# Reading an antibody interface on a NusG-like domain

The target is a NusG-like N-terminal domain-containing protein from Bacillota.

Target sequence: MAEKPKWYVVHTYSGYENKVKANLEKTVENRGLQEYIYDVQVPMEEVIENKNGKDKKTLRKKFPGYVLIKMLMNDDSWYIVRNTRGVTGFVGPGSKPVPPSEEEGETLGIV

Starting antibody Fv, with heavy (HC) and light (LC) chains each numbered sequentially: VH: QVQLQESGPGLVKPSQTLSLTCSFSGFSLSTDGVIVGWIRQPSGKGLEWLAYILGNDDKDYNPSLKSRLTISKDTSKNQVSLKITSVTAADTAVYFCARIPADFKEYWGQGTLVTVSS VL: DIQMTQSTSSLSASVGDRVTITCRASQRIDNDLAWYQQKPGKAVKLLIYNASTLHSGVPSRFSGSGSGTDYTLTISSLQQEDFATYFCQQFYSDTITFGQGTKLEIK

The two are predicted to dock like this:
């Protein structure tokens, strides 16, 4: 039956998270890879800071240096992601791609 | 502790090549997620980014200056170098190296003045 | 290239004042923005990165906010040592650009 995509975590150079997202999305569009690479996310969190007695909402990167990719893992999709500029590798033992657990997925903000 | 130190010639004649070296300690370019770059500041003016180099030897240059710039690294010496060819008086500036992009671990050198004068 | 504009080149304020410095990007930069402080003859110092995150060792009177194209640096109670020039910087694209700087002068 059809293989179900999973979430994977990649490490990037510091400050490259949005660049990796944009570059990968462009590659997916240009090469028609939407059936293999479904979504690319830079997890954000809302932080409330009390400054001068006022609460202020701000967004910041939840995990600087990391990008999440919903994809079907195979040699071709792996190669495309791994060779995206700013990607240093997939997160996992021995750099083997390992999807996060359900608990880790909730922490990363992927449902 | 992270430290970066620029070194350069101080004075360069027009049309020559300006060579700069950034020596750093407390980190290595072989460590994932570390980027070193060069920024300059002419006297009384703003900051201008020149180039950066990634640990995997990928590079980017300021597009307006790209034809004159070469950035390189020597990971065994913890050094990053910048060359600027065909210098003019417009290249007179303080030159900084920095660990960029900005994250909670960004650091800059003190800067080195380079004057282009005949 | 993404242009960074600091429309105010100079501000005057007194010790204890609240100061706001603005920065506008020519396109959306999704909080990939930093604020720097530079005093004459001194090294450039990072204050804020990712638009709102305070760099280690920076006093809590400094804060950053904004989103999209519009960003601000705020000093909640100006101190004498805060006399400096402040730059914003983007690294959303593969290139790095700085704002022109805002010089903060103490009356």

Every structure and binding outcome here is computed, and none comes from a measurement.

## The loops around target Tyr13 and Tyr16

What does threonine in place of HC Ile35 do? This CDR-H1 isoleucine rests against the target's Tyr13 and Tyr16.

Prediction: The design ranks lower than the start, which is our template, the best design so far. No reliable binding pose emerges. Threonine is smaller and more polar, so it probably covers the two aromatic rings less well.

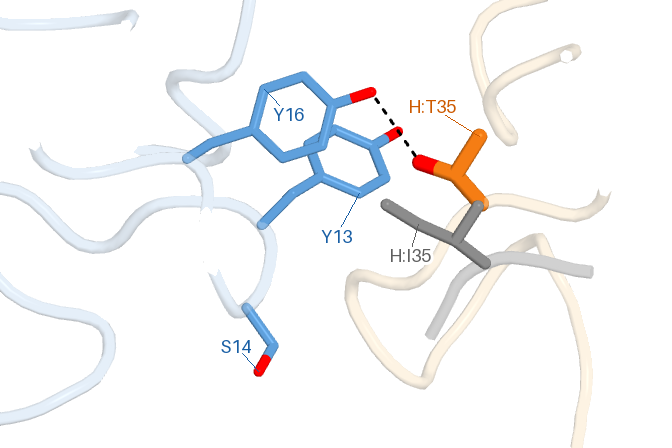
Threonine (orange) in place of HC Ile35 (gray), with target Tyr13, Ser14 and Tyr16 in blue. Each close-up shows one of several predicted models, with close polar atoms joined by dashes; some don't hold up in repeat predictions, and the text doesn't count them.

How does methionine fare in place of LC Phe91? This CDR-L3 residue lies against target Tyr16 and Lys19, and its backbone hydrogen-bonds to that lysine.

Prediction: It is expected to be a much weaker binder, and its placement is uncertain. Methionine is hydrophobic too, which suggests that the flat, rigid shape of the ring matters.

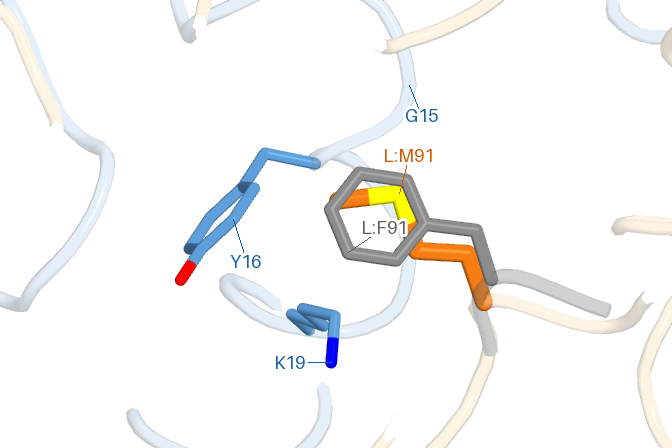
Methionine in place of LC Phe91, with target Gly15, Tyr16 and Lys19.

What about tyrosine in place of HC Asn56? The asparagine, in CDR-H2, touches target Tyr13 and hydrogen-bonds to it through its own backbone.

Prediction: The design scores far below the template, with no dependable pose. A bulky ring may disturb the loop shape that presents this backbone to the target.

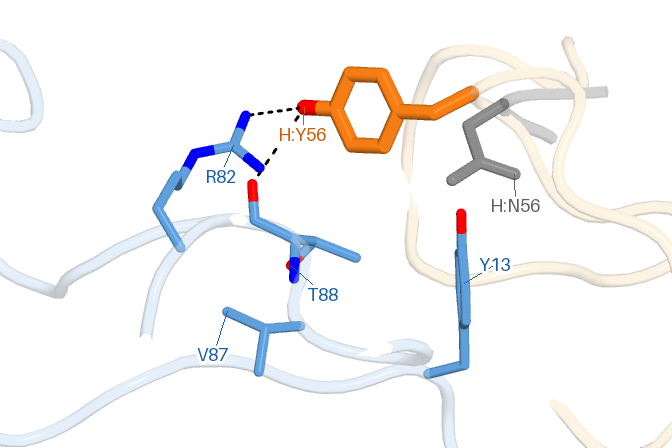
Tyrosine in place of HC Asn56, with target Tyr13, Arg82, Val87 and Thr88.

What follows from glutamate in place of HC Asp32, a CDR-H1 residue with no consistent target contact?

Prediction: The modelled interaction gets much weaker, and the pose becomes uncertain. The charge is unchanged, and the contacts do not explain the loss.

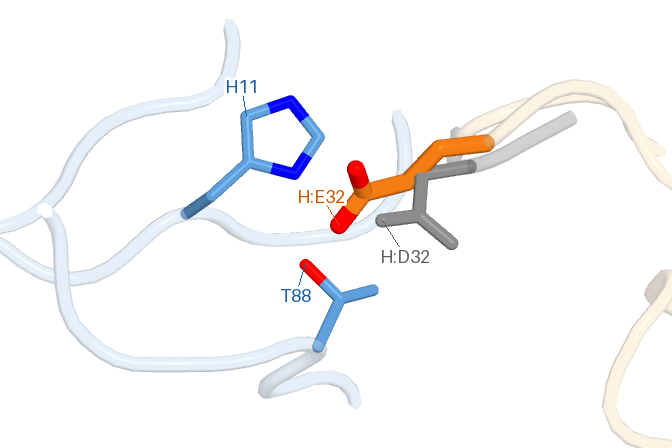
Glutamate in place of HC Asp32, overlaid on the template's pose, with target His11 and Thr88.

How does alanine do in place of HC Leu54? This CDR-H2 leucine nestles against target Tyr13 and Tyr16.

Prediction: The design ranks far lower and cannot be placed with confidence. Alanine is probably too short to supply the nonpolar surface that leucine offers both rings.

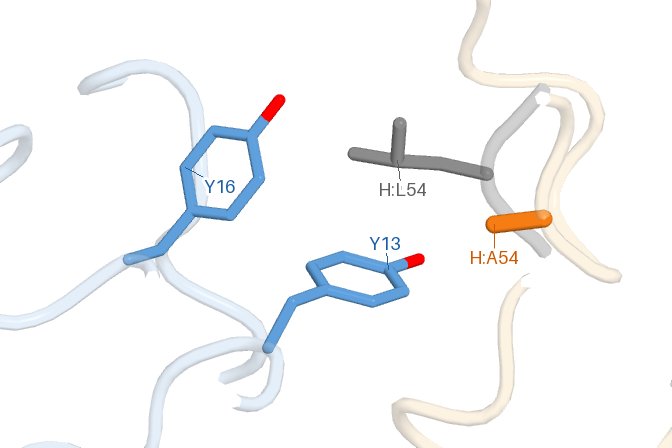
Alanine in place of HC Leu54, overlaid on the template's pose, with target Tyr13 and Tyr16.

## Target Arg85 and the stretch from Tyr13 to Lys19

What happens with glutamate in place of HC Lys59? The backbone of this CDR-H2 lysine hydrogen-bonds to target Arg85.

Prediction: The replacement is predicted to destabilize the complex, and no clear pose results. An acid near arginine sounds attractive, but HC Asp58 and Asp60 already form salt bridges with it. A third acid between them may concentrate too much negative charge.

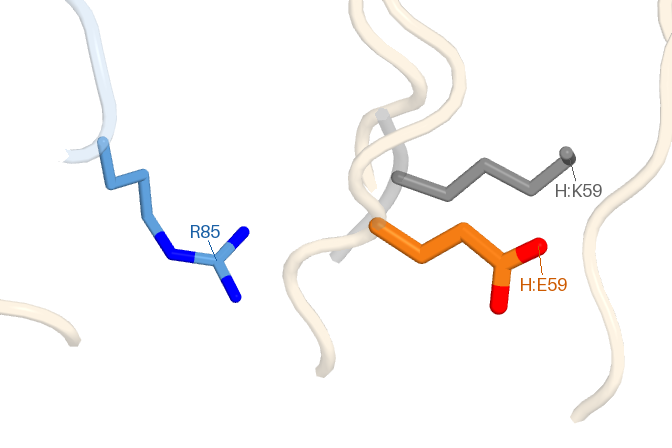
Glutamate in place of HC Lys59, with target Arg85.

What does aspartate do in place of LC Phe91, the ring that meets target Tyr16 and Lys19?

Prediction: This design scores far below the template, with its pose unresolved. Any attraction to the lysine seems unable to repay the cost of losing a ring and partly burying a charge. As with methionine, the aromatic shape appears to be missed.

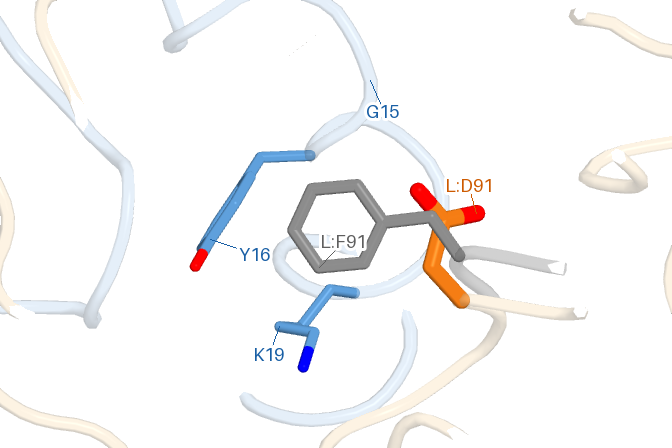
Aspartate in place of LC Phe91, with target Gly15, Tyr16 and Lys19.

How about arginine in place of HC Asp103, a CDR-H3 residue that only grazes target Ser14?

Prediction: A much weaker binder is expected, and there is no trustworthy pose. So faint a contact explains little, though reversing the charge and adding bulk could unsettle the loop.

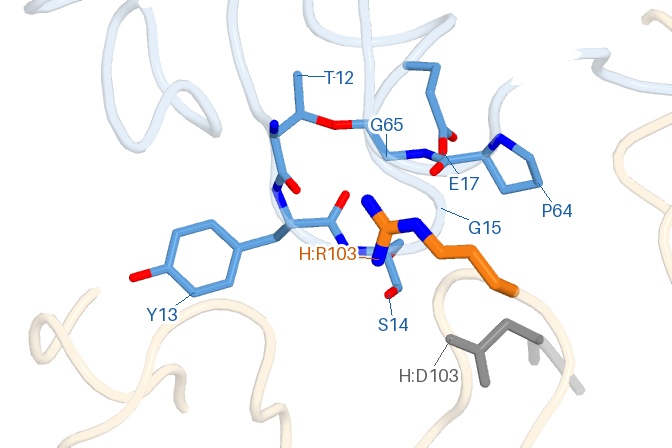
Arginine in place of HC Asp103, overlaid on the template's pose, with target residues including Ser14, Glu17 and Pro64.

What comes of phenylalanine in place of HC Gly55? This CDR-H2 glycine makes only light contact with target Tyr13.

Prediction: The design ranks far lower, without a settled pose. Glycine permits backbone angles that other residues resist, and the turn may need that freedom or lack room for a ring.

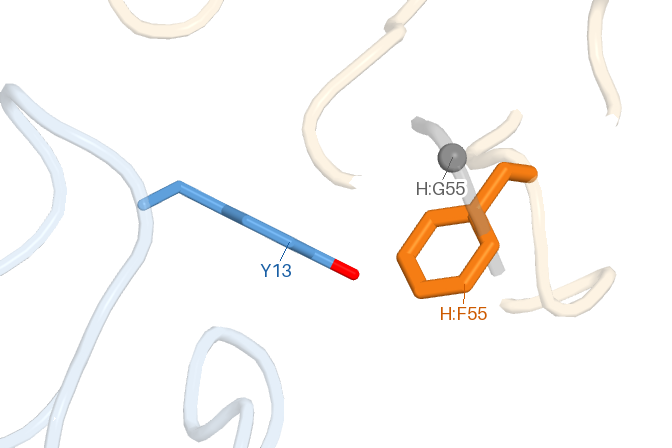
Phenylalanine in place of HC Gly55, with target Tyr13.

And lysine in place of the same HC Gly55, at the edge of target Tyr13?

Prediction: The modelled interaction gets weaker, and the pose is again uncertain. Flexible lysine may be easier to accommodate than phenylalanine, but both results suggest that this turn prefers no side chain.

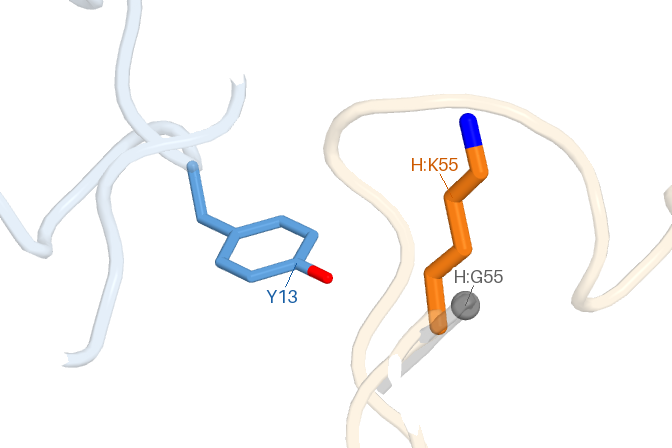
Lysine in place of HC Gly55, with target Tyr13.

What is the effect of aspartate in place of LC Ser93? This CDR-L3 serine just brushes target Lys19.

Prediction: The replacement is predicted to destabilize the complex greatly, so the start remains the template. With no reliable pose, the cause is unclear, but a nearby lysine is evidently not enough to make an acid favorable.

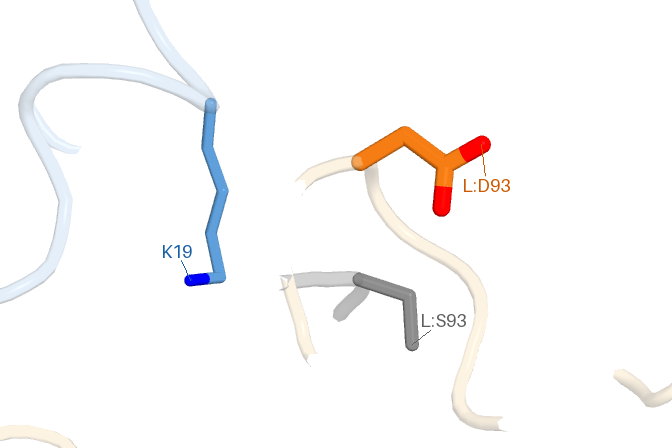
Aspartate in place of LC Ser93, with target Lys19.

## CDR-L1 and the target strand at Leu59

How does serine fare in place of LC Asn31? The asparagine hydrogen-bonds to the backbone of target Leu59.

Prediction: The design ranks higher and becomes the template. Serine keeps that bond, and others appear, from LC Asn50 to the backbone of target Lys61 and from LC Thr53 to target Arg60. The shorter side chain may let the LC settle closer to the strand, even though LC Asp32 now sits near the like-charged target Glu17.

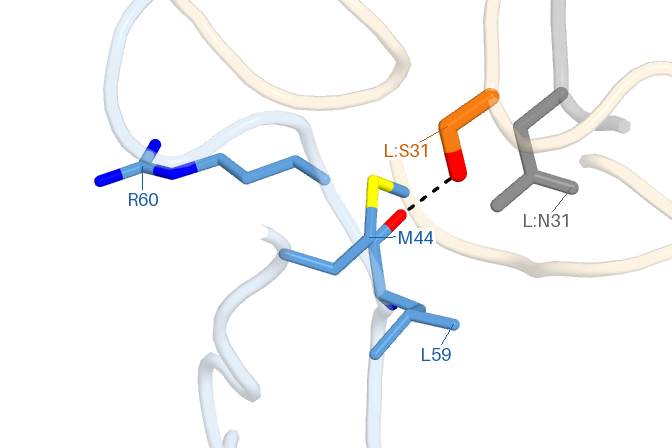
Serine in place of LC Asn31, with target Met44, Leu59 and Arg60.

## CDR-H3 and target Ser14

What happens with glutamate in place of HC Pro101? In the current template, the proline scarcely reaches target Ser14.

Prediction: This is expected to be a stronger binder, and it is carried forward. The backbones of HC Glu101, Asp103 and Phe104 all hydrogen-bond to target Ser14. Proline restricts the backbone and lacks an amide hydrogen, so glutamate may allow a better loop arrangement. Elsewhere, HC Asp60 takes over from HC Tyr52 in hydrogen-bonding to target Tyr16. LC Phe91 loses its packing against that tyrosine, and LC Thr53 loses its bond to target Arg60.

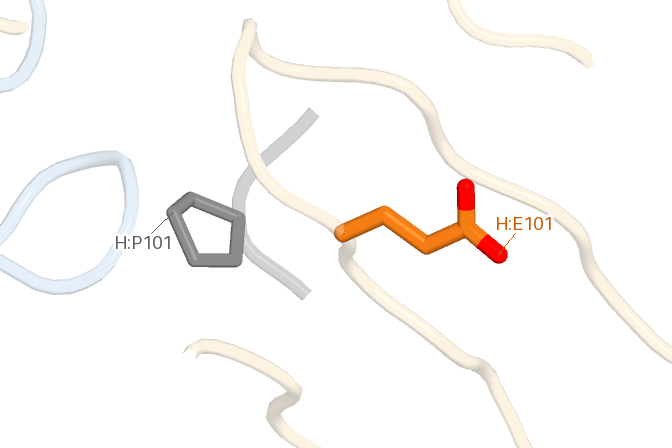
Glutamate in place of HC Pro101, with the previous binder overlaid on the new pose.

What about leucine in place of HC Glu101, whose backbone now bonds to target Ser14?

Prediction: It scores far below the template, so glutamate stays. Leucine hardly contacts the serine, HC Asp103 and Phe104 lose their bonds to it, and HC Asp58 no longer rests against target Arg85. Leucine has an amide hydrogen too, so removing proline cannot be the whole story. A polar or acidic side chain probably helps the loop hold its shape.

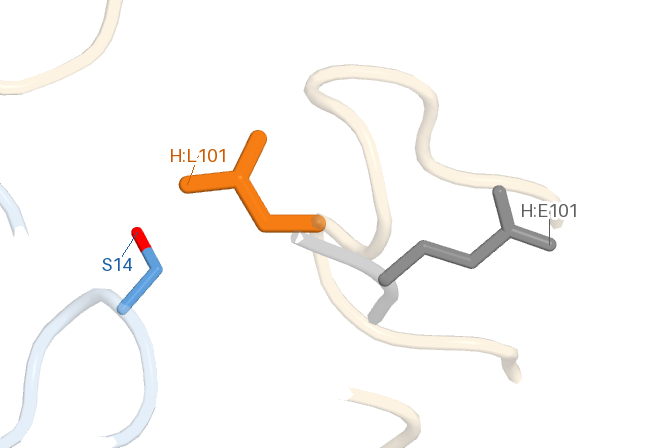
Leucine in place of HC Glu101, with target Ser14 and the previous binder overlaid on the new pose.

## The CDR2 loops and the start of the target helix

What does tyrosine do in place of LC Asn50? This CDR-L2 asparagine now makes only glancing contact with target Arg60, Lys61 and Pro64.

Prediction: The modelled interaction gets stronger, making this design the template. Tyrosine lies against target Glu17, Lys61 and Pro64, and hydrogen-bonds to the target's Glu17 and Gly15 backbone. Its ring likely fills underused space while its hydroxyl reaches polar partners. That appears to outweigh a lost bond between the LC Gly66 backbone and target Thr58.

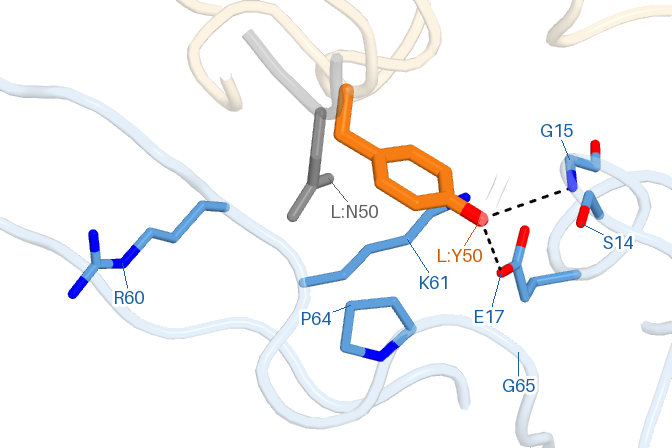
Tyrosine in place of LC Asn50, with target residues including Gly15, Glu17, Lys61 and Pro64.

How does valine do in place of HC Tyr52, a CDR-H2 residue that leans on target Tyr16?

Prediction: The design ranks about the same, and the template keeps tyrosine. Valine only skims target Tyr16 and HC Asp60 loses its bond to that residue, while LC Tyr50 gains contact with target Gly15. These shifts may offset each other, or the HC ring may contribute little in this template.

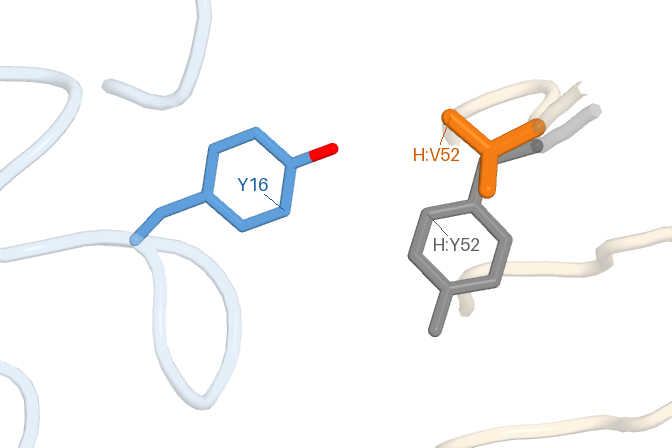
Valine in place of HC Tyr52, with target Tyr16.

## The whole interface

The best design overall carries serine in place of LC Asn31, glutamate in place of HC Pro101 and tyrosine in place of LC Asn50. It ranks far higher than the start, and its interface is predicted with confidence.

Final sequence: VH: QVQLQESGPGLVKPSQTLSLTCSFSGFSLSTDGVIVGWIRQPSGKGLEWLAYILGNDDKDYNPSLKSRLTISKDTSKNQVSLKITSVTAADTAVYFCARIEADFKEYWGQGTLVTVSS VL: DIQMTQSTSSLSASVGDRVTITCRASQRIDSDLAWYQQKPGKAVKLLIYYASTLHSGVPSRFSGSGSGTDYTLTISSLQQEDFATYFCQQFYSDTITFGQGTKLEIK

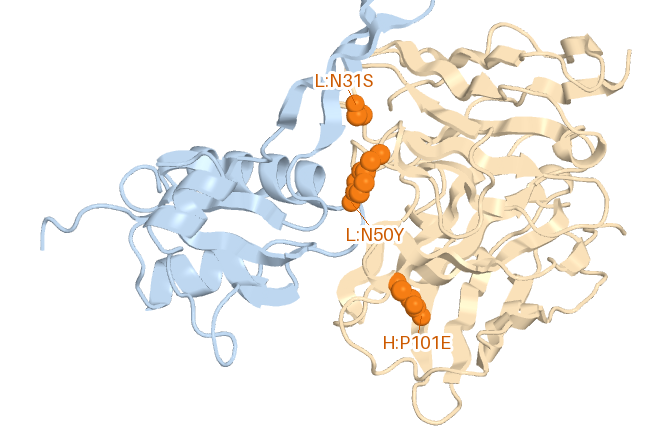
The final complex, with the target pale blue, the binder pale orange and side chains that differ from the start as orange spheres.

The predictions favor sizeable hydrophobic side chains against target Tyr13 and Tyr16, supplied by HC Ile35 and Leu54, while HC position 52 accepts tyrosine or valine. They also favor two aromatics: LC Phe91 beside target Gly15 and Lys19, and LC Tyr50, which combines packing with hydrogen bonds around target Glu17.

At the polar contacts, they favor small LC Ser31 against the backbone of target Leu59, and HC Glu101 in a loop that offers its backbone to target Ser14. HC Gly55 and Asn56 likewise present their backbones to target Tyr13. Salt bridges from HC Asp60 to target Arg85 and from LC Asp32 to target Lys61 are present in both the starting and final designs, though no replacement tests them.

The predictions argue against shrinking HC Ile35 or Leu54, removing the LC Phe91 ring, adding bulk at HC positions 55 and 56, or putting leucine at HC position 101. They also favor keeping HC Asp32 and Asp103, and avoiding acids at HC position 59 and LC position 93, however inviting the nearby positive charges on the target look.